Minibinder mutations against FtsE

The target was the cell division ATP-binding protein FtsE from Planctomycetota, possibly a single domain of it.

Target sequence: MTAVPLAISNLERRYRVGSSHEIVAVRDVSLEISSGSFVALVGASGSGKSTLLALLGALDRPTSGTVRVGDQELSGCSDVELARLRRRMGFVFQSESLIPRLPAWENVSYPLVAQGIGEPSRRQLAESLLDRLGLASRFEALPEELSGGEQQRVAVARALVGSPEVLLADEPTSHLDAESAERTCALFREVHSQGTTVVVATHDPELVESATRVVTLEAGRVIDDQDGRDDGPEEIGQDAATIR

Starting binder sequence: MSKEEDKELIKEFKIIRRQFEINSISDEQVEALVEYYEKNGGEYTKRLVEILKLLIKERKKRR

Co-folded model of the target and the binder:
């Protein structure tokens, strides 16, 4: 029951429909993402990656086509059902802002308040994630005291604090130096190894290398889809004798 | 309240509304945050509580 596949069918997203400034951000995309996959969405700026992530997370509505999470098609869900579904997901989006009046550890942990988790436990969970992301000296820092890269890592910690079943991340390492990006990649690999489905829009070679599937977008279309880092069971089978 | 304070309030409200939508913070969770910060916060979080109450009001209108 923790396995939640994602499926999109003939998905299209247009903006300013009917005007001279109409933009077709996603063009007839179909994609099935198995539970437990690590999918990298790659492509140039404007290729549709961010739009596709928002559609997968039910944060935007398609112009046409469908999105399904497990056995639920999102267009048929009530607002309550969508909210329940999204609580099982973690989101990192490139334009994230933190809550200005909360320190870093509270920006990470506030999603847990309603779950009855006491402050010492919420703080420990938040600080553990922040420490892993290289922010051990910044637990009490307000957003105005944090660099853009530090704020991004706080947002990554927040997305993971609830142990989501699905992580949707848009360029999560784009503003990070190499060491910070490596820490973020390692954390994504760890949550994936624990069963989390990860879909990340990225240009970071470390994230692409970590992926079990690489989907290339161009001008809103899927132009390539490499499923499996070994590209087949024969490669894994040859190494299985040494791994077992 | 000055024009500059109104602009900052609107800016903060928009930030929190977007963050809570993206992070899928339910009506119940927003209410829990209001209760928590009313009991455990100080001067620092009073404005946050007011913004959270406005968000609850806005979400009830959208139902």
């Amino acid at each position: 029951m923790t396995a939640v596949p994602l499926a999109i069918s003939n998905l299209e997203r247009r903006y300013r429909v009917g005007s001279s400034h109409e933009i077709v951000a996603v063009r007839d995309v179909s994609l099935e993402i198995s539970s437990g996959s690590f999918v990298a969405l790659v492509g140039a700026s404007g290729s549709g990656k961010s739009t596709l992530l928002a559609l997968l997370g039910a944060l935007d509505r398609p112009t046409s086509g469908t999105v399904r999470v497990g056995d639920q098609e999102l267009s048929g869900c009530s607002d309550v059902e969508l909210a329940r579904l999204r609580r099982r997901m973690g989101f990192v989006f490139q334009s994230e802002s933190l809550i200005p009046r909360l320190p870093a550890w509270e920006n990470v942990s506030y999603p847990l308040v309603a779950q009855g988790i006491g402050e010492p436990s919420r703080r420990q969970l938040a600080e553990s994630l922040l420490d892993r992301l290289g922010l051990a000296s910044r637990f009490e820092a307000l957003p105005e005291e944090l660099s853009g890269g530090e704020q991004q890592r706080v947002a990554v910690a927040r997305a993971l604090v609830g142990s989501p079943e699905v992580l949707l991340a848009d360029e999560p390492t784009s503003h990070l130096d190499a060491e910070s990006a490596e820490r973020t990649c390692a954390l994504f690999r760890e949550v994936h190894s624990q069963g989390t489905t990860v879909v990340v829009a990225t240009h970071d070679p470390e994230l692409v290398e970590s992926a079990t599937r690489v989907v290339t977008l161009e001008a809103g279309r899927v132009i390539d889809d490499q499923d499996g880092r070994d590209d087949g069971p024969e490669e894994i089978g040859q190494d299985a004798a040494t791994i077992r | 309240m000055s024009k500059e304070e109104d602009k900052e309030l609107i800016k903060e409200f928009k930030i929190i509304r977007r963050q809570f939508e993206i992070n899928s913070i339910s009506d119940e969770q927003v209410e829990a945050l209001v209760e928590y910060y009313e009991k455990n916060g100080g001067e620092y979080t009073k404005r946050l509580v007011e913004i959270l109450k406005l968000l609850i009001k806005e979400r009830k209108k959208r139902r």

All structures and binding outcomes here were computed, and none was measured.

Trial 1. With N23Q installed, the design was predicted to be a far better binder than the start. In binder helix 1, N23 had only grazed target Y110 and R158, whereas Q23 rested against both, probably because its extra methylene gave it the reach. Neighboring binder S24 also gained a backbone hydrogen bond to target R87. N23Q was carried forward.

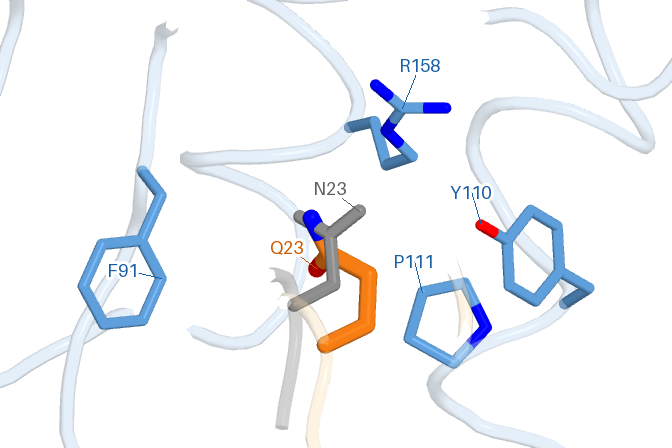
N23Q with target F91, Y110, P111 and R158, showing the old side chain in gray, the new one in orange and target residues in blue. Each close-up shows one of several predicted models, with close polar atoms joined by dashes; the text goes by what most predictions agree on, which may be fewer bonds.

Trial 2. L33F: predicted binding deteriorated versus the best design so far. In binder helix 2, L33 had touched target V113, and the phenyl ring reached target Y110 as well. However, binder I25 and Q29 lost their contacts with target P111, and binder Q23 left target R158, suggesting that the ring shifted its neighbors. L33 was kept.

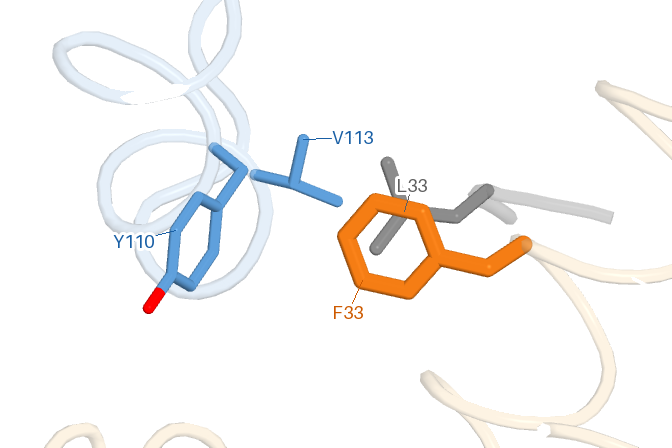
L33F with target Y110 and V113.

Trial 3. When L33I was applied, binding was expected to weaken. Isoleucine met target V113 as leucine had, but binder I25 came away from target Y110, and binder Q29 lost its hydrogen bond to the target P111 backbone. Since the two side chains are the same size, leucine's shape seemed to matter, and it stayed.

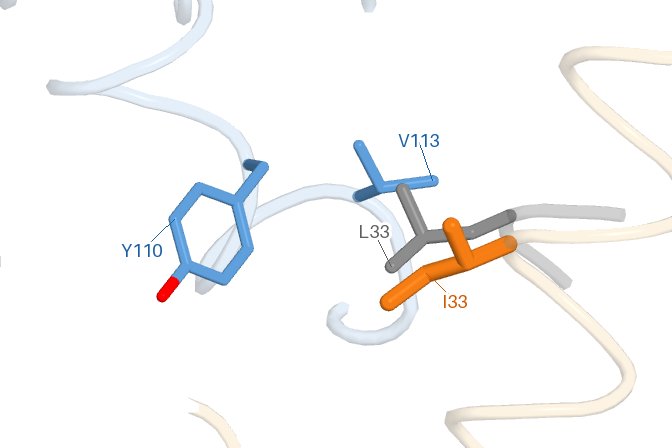
L33I with target Y110 and V113.

Trial 4. With S24R installed, the design was predicted to be a far poorer binder. S24, in the binder loop after helix 1, had hydrogen-bonded to target R86 and the target A83 backbone, and through its own backbone to target R87. Arginine gave up these bonds and lay against target L59 and R86. Its bulk and its positive charge beside R86 were likely liabilities. The mutation was dropped.

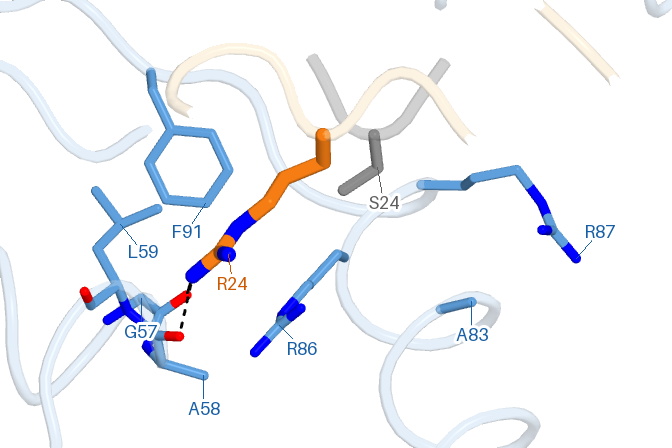
S24R with target residues including L59, A83, R86 and R87.

Trial 5. F20Y: modelled binding fell far below that of the best design so far. F20, in binder helix 1, had leaned on target Y110. The mutant could not be placed reliably on the target, so there were no new contacts to interpret. An added hydroxyl may have been poorly tolerated in a nonpolar setting. F20 was retained.

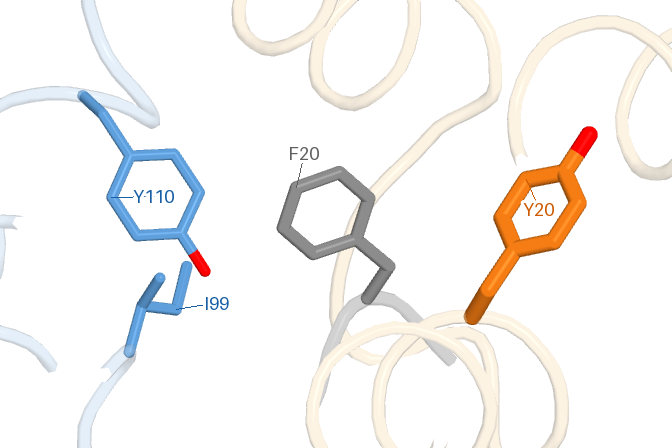
F20Y with target I99 and Y110.

Trial 6. When Q19F was applied, binding was expected to weaken sharply. Q19, in binder helix 1, had touched target S97 and I99 and hydrogen-bonded to target R158. Phenylalanine preserved the packing but could not form that bond, which suggested that R158 favored a polar partner here. Q19 stayed.

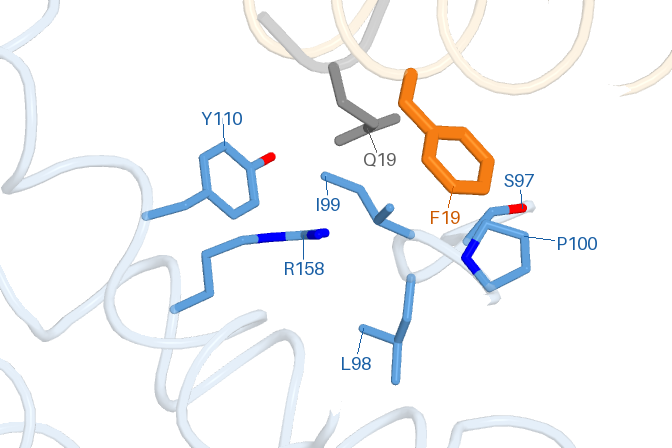
Q19F with target residues including S97, I99 and R158.

Trial 7. With I25T installed, the binder was computed to be far inferior. Its loop residue I25 had sat against target Y110 and P111, while threonine made no lasting contact with the target. The smaller, more polar side chain probably covered this hydrophobic patch poorly. Binder Q19 also lost its hydrogen bond to target R158. I25 was kept.

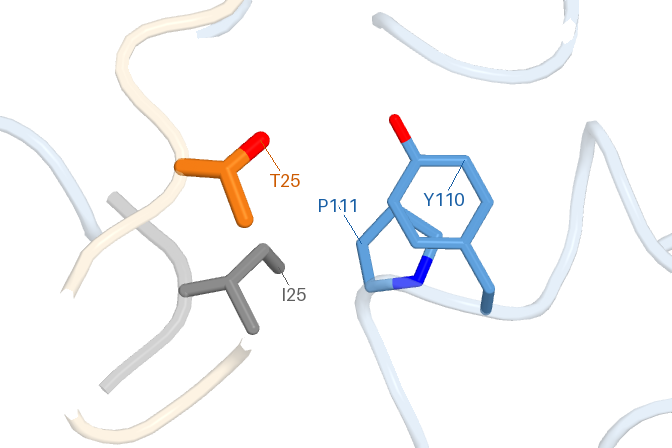
I25T with target Y110 and P111.

Trial 8. Q23F: predicted binding deteriorated greatly versus the best design so far. Binder Q23 had contacted target Y110 and R158, but the ring met only R158. Taken with the earlier asparagine, this suggested a site suited to a flexible, polar side chain long enough to reach Y110. Q23 remained.

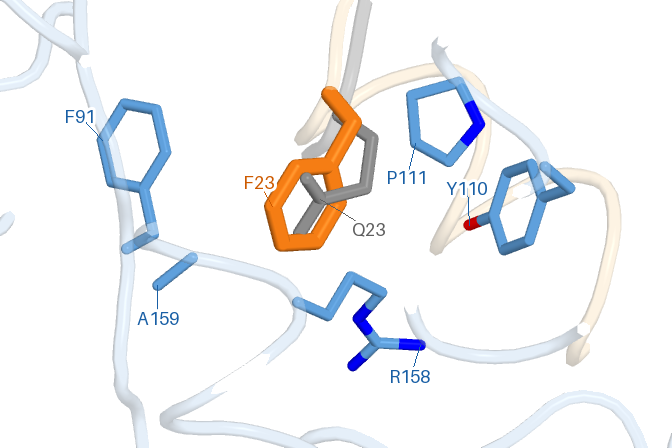
Q23F with target F91, Y110, P111, R158 and A159.

Trial 9. When I16F was applied, the hold on the target was expected to weaken greatly. Both side chains touched target I99 from binder helix 1. Farther along, the binder loop lost packing against target A83 and P111 and its hydrogen bond to target R87, so the larger ring may have changed how the helix was seated. I16 was retained.

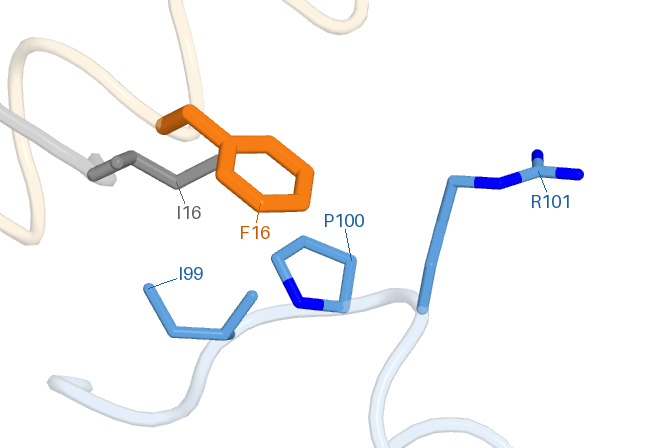
I16F with target I99, P100 and R101.

Trial 10. With Y37S installed, the design was predicted to bind far less well. Y37, in binder helix 2, had lain against target L102 and E106 and hydrogen-bonded to E106. Serine held no stable target contact, apparently being too short to replace either the ring or the hydroxyl at its tip. Y37 stayed.

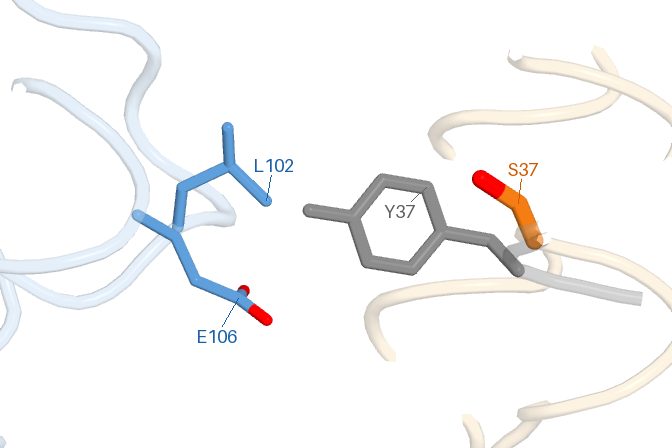
Y37S with target L102 and E106.

Trial 11. L48Y: computed binding dropped steeply from the best design so far. L48, in binder helix 3, had touched target R101 and L102, and tyrosine exchanged R101 for target I99. Binder Q29 also lost its hydrogen bonds to the target backbone at P111 and V113, hinting that the added bulk displaced helix 2. L48 was kept.

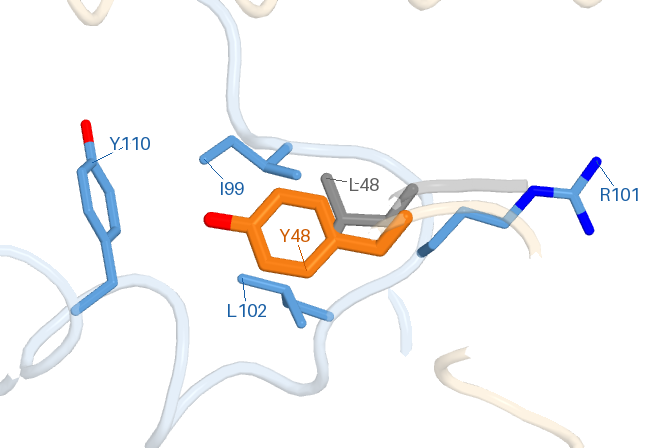
L48Y with target I99, R101, L102 and Y110.

Trial 12. When I25V was applied, binding was expected to become much weaker. Binder I25 had covered target Y110 and P111, but valine only brushed Y110, and little else changed. Since nonpolar valine fared poorly just as threonine had, lost reach seemed a better explanation than polarity alone. I25 remained.

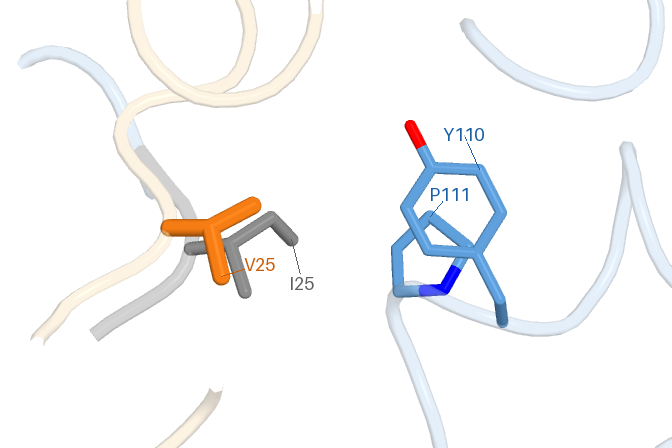
I25V with target Y110 and P111.

Trial 13. With E12P installed, the binder was modelled as far inferior. Its helix 1 residue E12 had formed a salt bridge with target R101, whereas proline only skimmed target P100. Proline both removes the charge and tends to disrupt helices, and this trial could not separate those effects. The mutation was dropped.

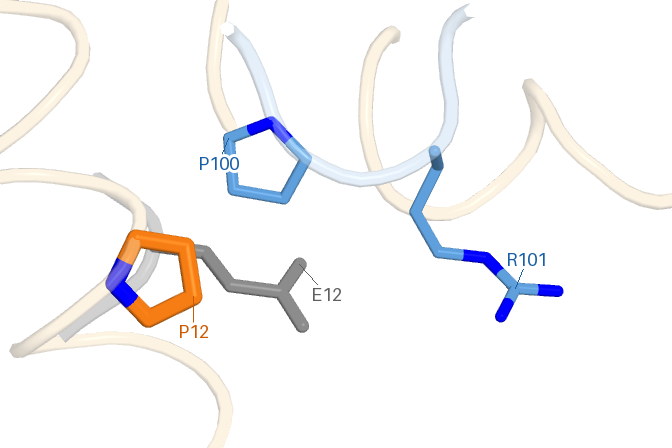
E12P with target P100 and R101.

Trial 14. R47Y: predicted binding deteriorated sharply versus the best design so far. R47, in binder helix 3, had rested against target R101 despite their like charges. Tyrosine kept that contact without the repulsion, but binder I22 left target F91 and binder S24 lost its hydrogen bond to target R86. The local contacts did not explain the decline. R47 was retained.

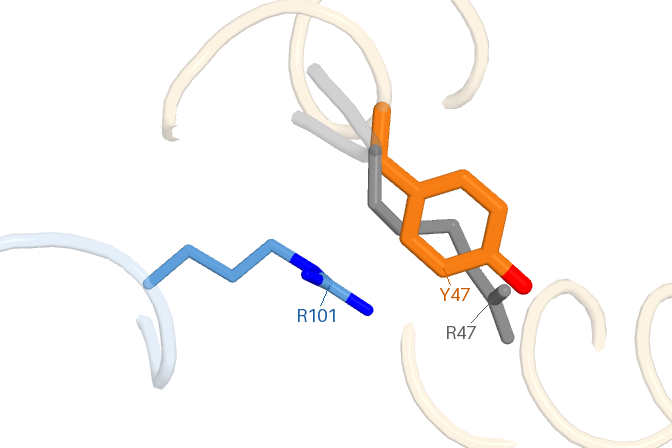
R47Y with target R101.

Trial 15. When R47E was applied, binding was expected to weaken greatly. Glutamate replaced the like-charge pairing with a salt bridge to target R101, while binder I25 came off target Y110 and P111. Again the local contacts offered no explanation. Arginine might have supported the binder's own fold, and it stayed.

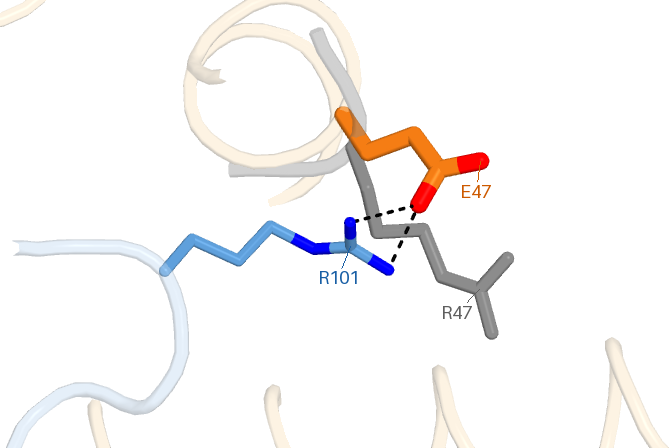
R47E with target R101.

Trial 16. With L33Y installed, the design was predicted to be a much poorer binder. Tyrosine kept leucine's contact with target V113, reached target Y110 and hydrogen-bonded to its backbone. As with phenylalanine, binder I25 and Q29 lost their contacts with target P111. The new bond apparently did not compensate for a poorer fit. L33 was kept.

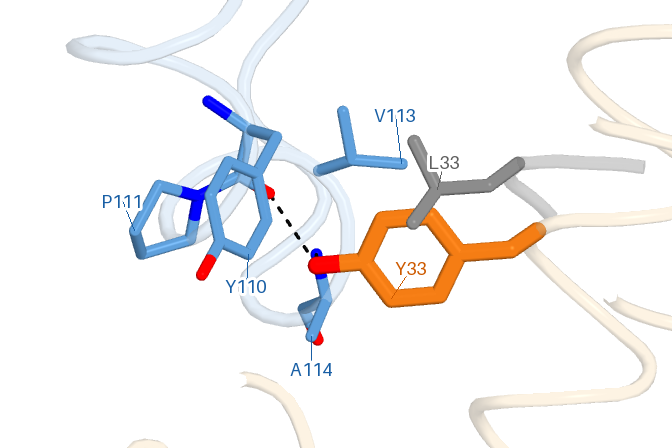
L33Y with target Y110, P111, V113 and A114.

Trial 17. S24G: predicted binding improved over the best design so far. Glycine gave up serine's contacts with target A83 and R86 but kept the backbone hydrogen bond to target R87. The backbones of binder E21 and I22 now bonded to target R86, and binder Q23 hydrogen-bonded to target Y110. Glycine's flexibility may have let the loop settle into this arrangement. Binder Q23 left target R158 and binder I25 left target Y110 and P111, so those contacts were apparently not indispensable. S24G was carried forward.

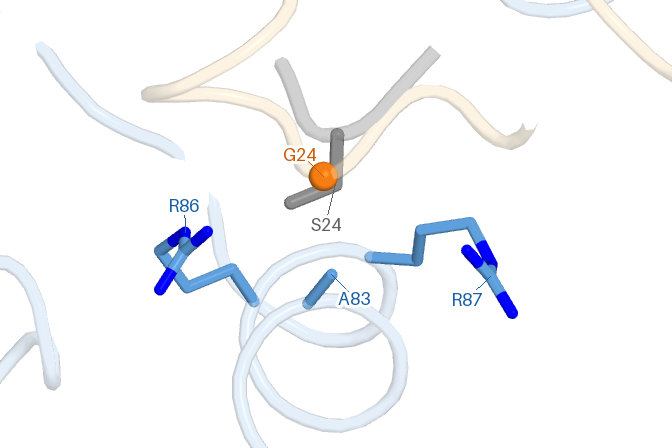
S24G with target A83, R86 and R87.

Trial 18. When E12D was applied to the N23Q+S24G design, binding was expected to stay about the same. Binder E12 had touched target P100 and formed a salt bridge with target R101, and the shorter aspartate kept only the P100 contact. The bridge therefore seemed dispensable, making helix disruption the likelier cause of the proline result. E12 remained.

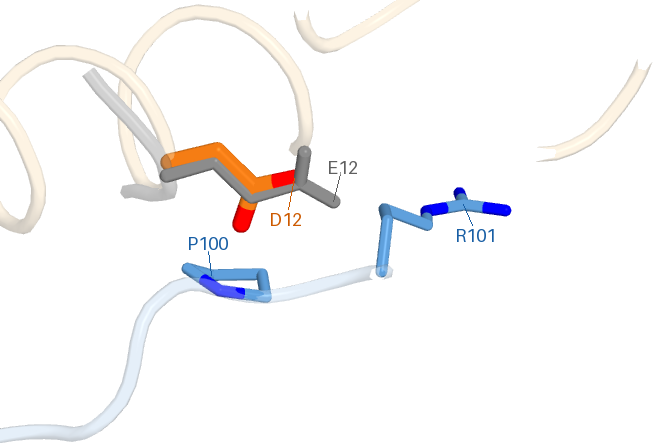
E12D with target P100 and R101.

The best design overall was N23Q+S24G. It was predicted to bind far better than the start, with a confidently modelled interface.

Final binder sequence: MSKEEDKELIKEFKIIRRQFEIQGISDEQVEALVEYYEKNGGEYTKRLVEILKLLIKERKKRR

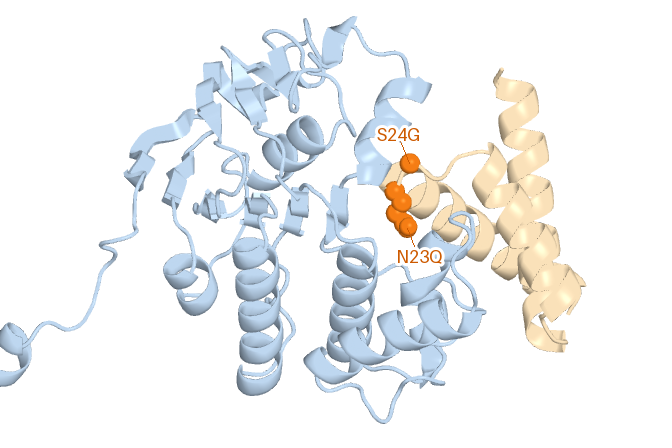
The final complex, with the target in pale blue, the binder in pale orange and the changes N23Q+S24G as orange spheres.

Against this target, the predictions favored closely fitted hydrophobic side chains around target I99, L102, Y110 and V113, supplied by binder I16, F20, L33 and L48. Polar groups with enough reach complemented them: binder Q19 bonded to target R158, binder Q23 to target Y110, and binder Y37 to target E106. Glycine was favored at binder position 24, where the nearby backbone engaged target R86 and R87. Binder I22 against target L59 and F91, and binder Y36 against target V113, E119 and R122, also formed part of the interface but were never varied.

The predictions disfavored aromatic replacements at binder positions 16, 19, 23, 33 and 48, isoleucine at 33, an added hydroxyl at 20, arginine at 24, serine at 37 and proline at 12, where either acidic residue served. They also favored keeping binder I25 and R47, although the final contacts explained neither preference. An added hydrogen bond or salt bridge did not by itself ensure better predicted binding, and the gains came from small changes where helix 1 met the loop.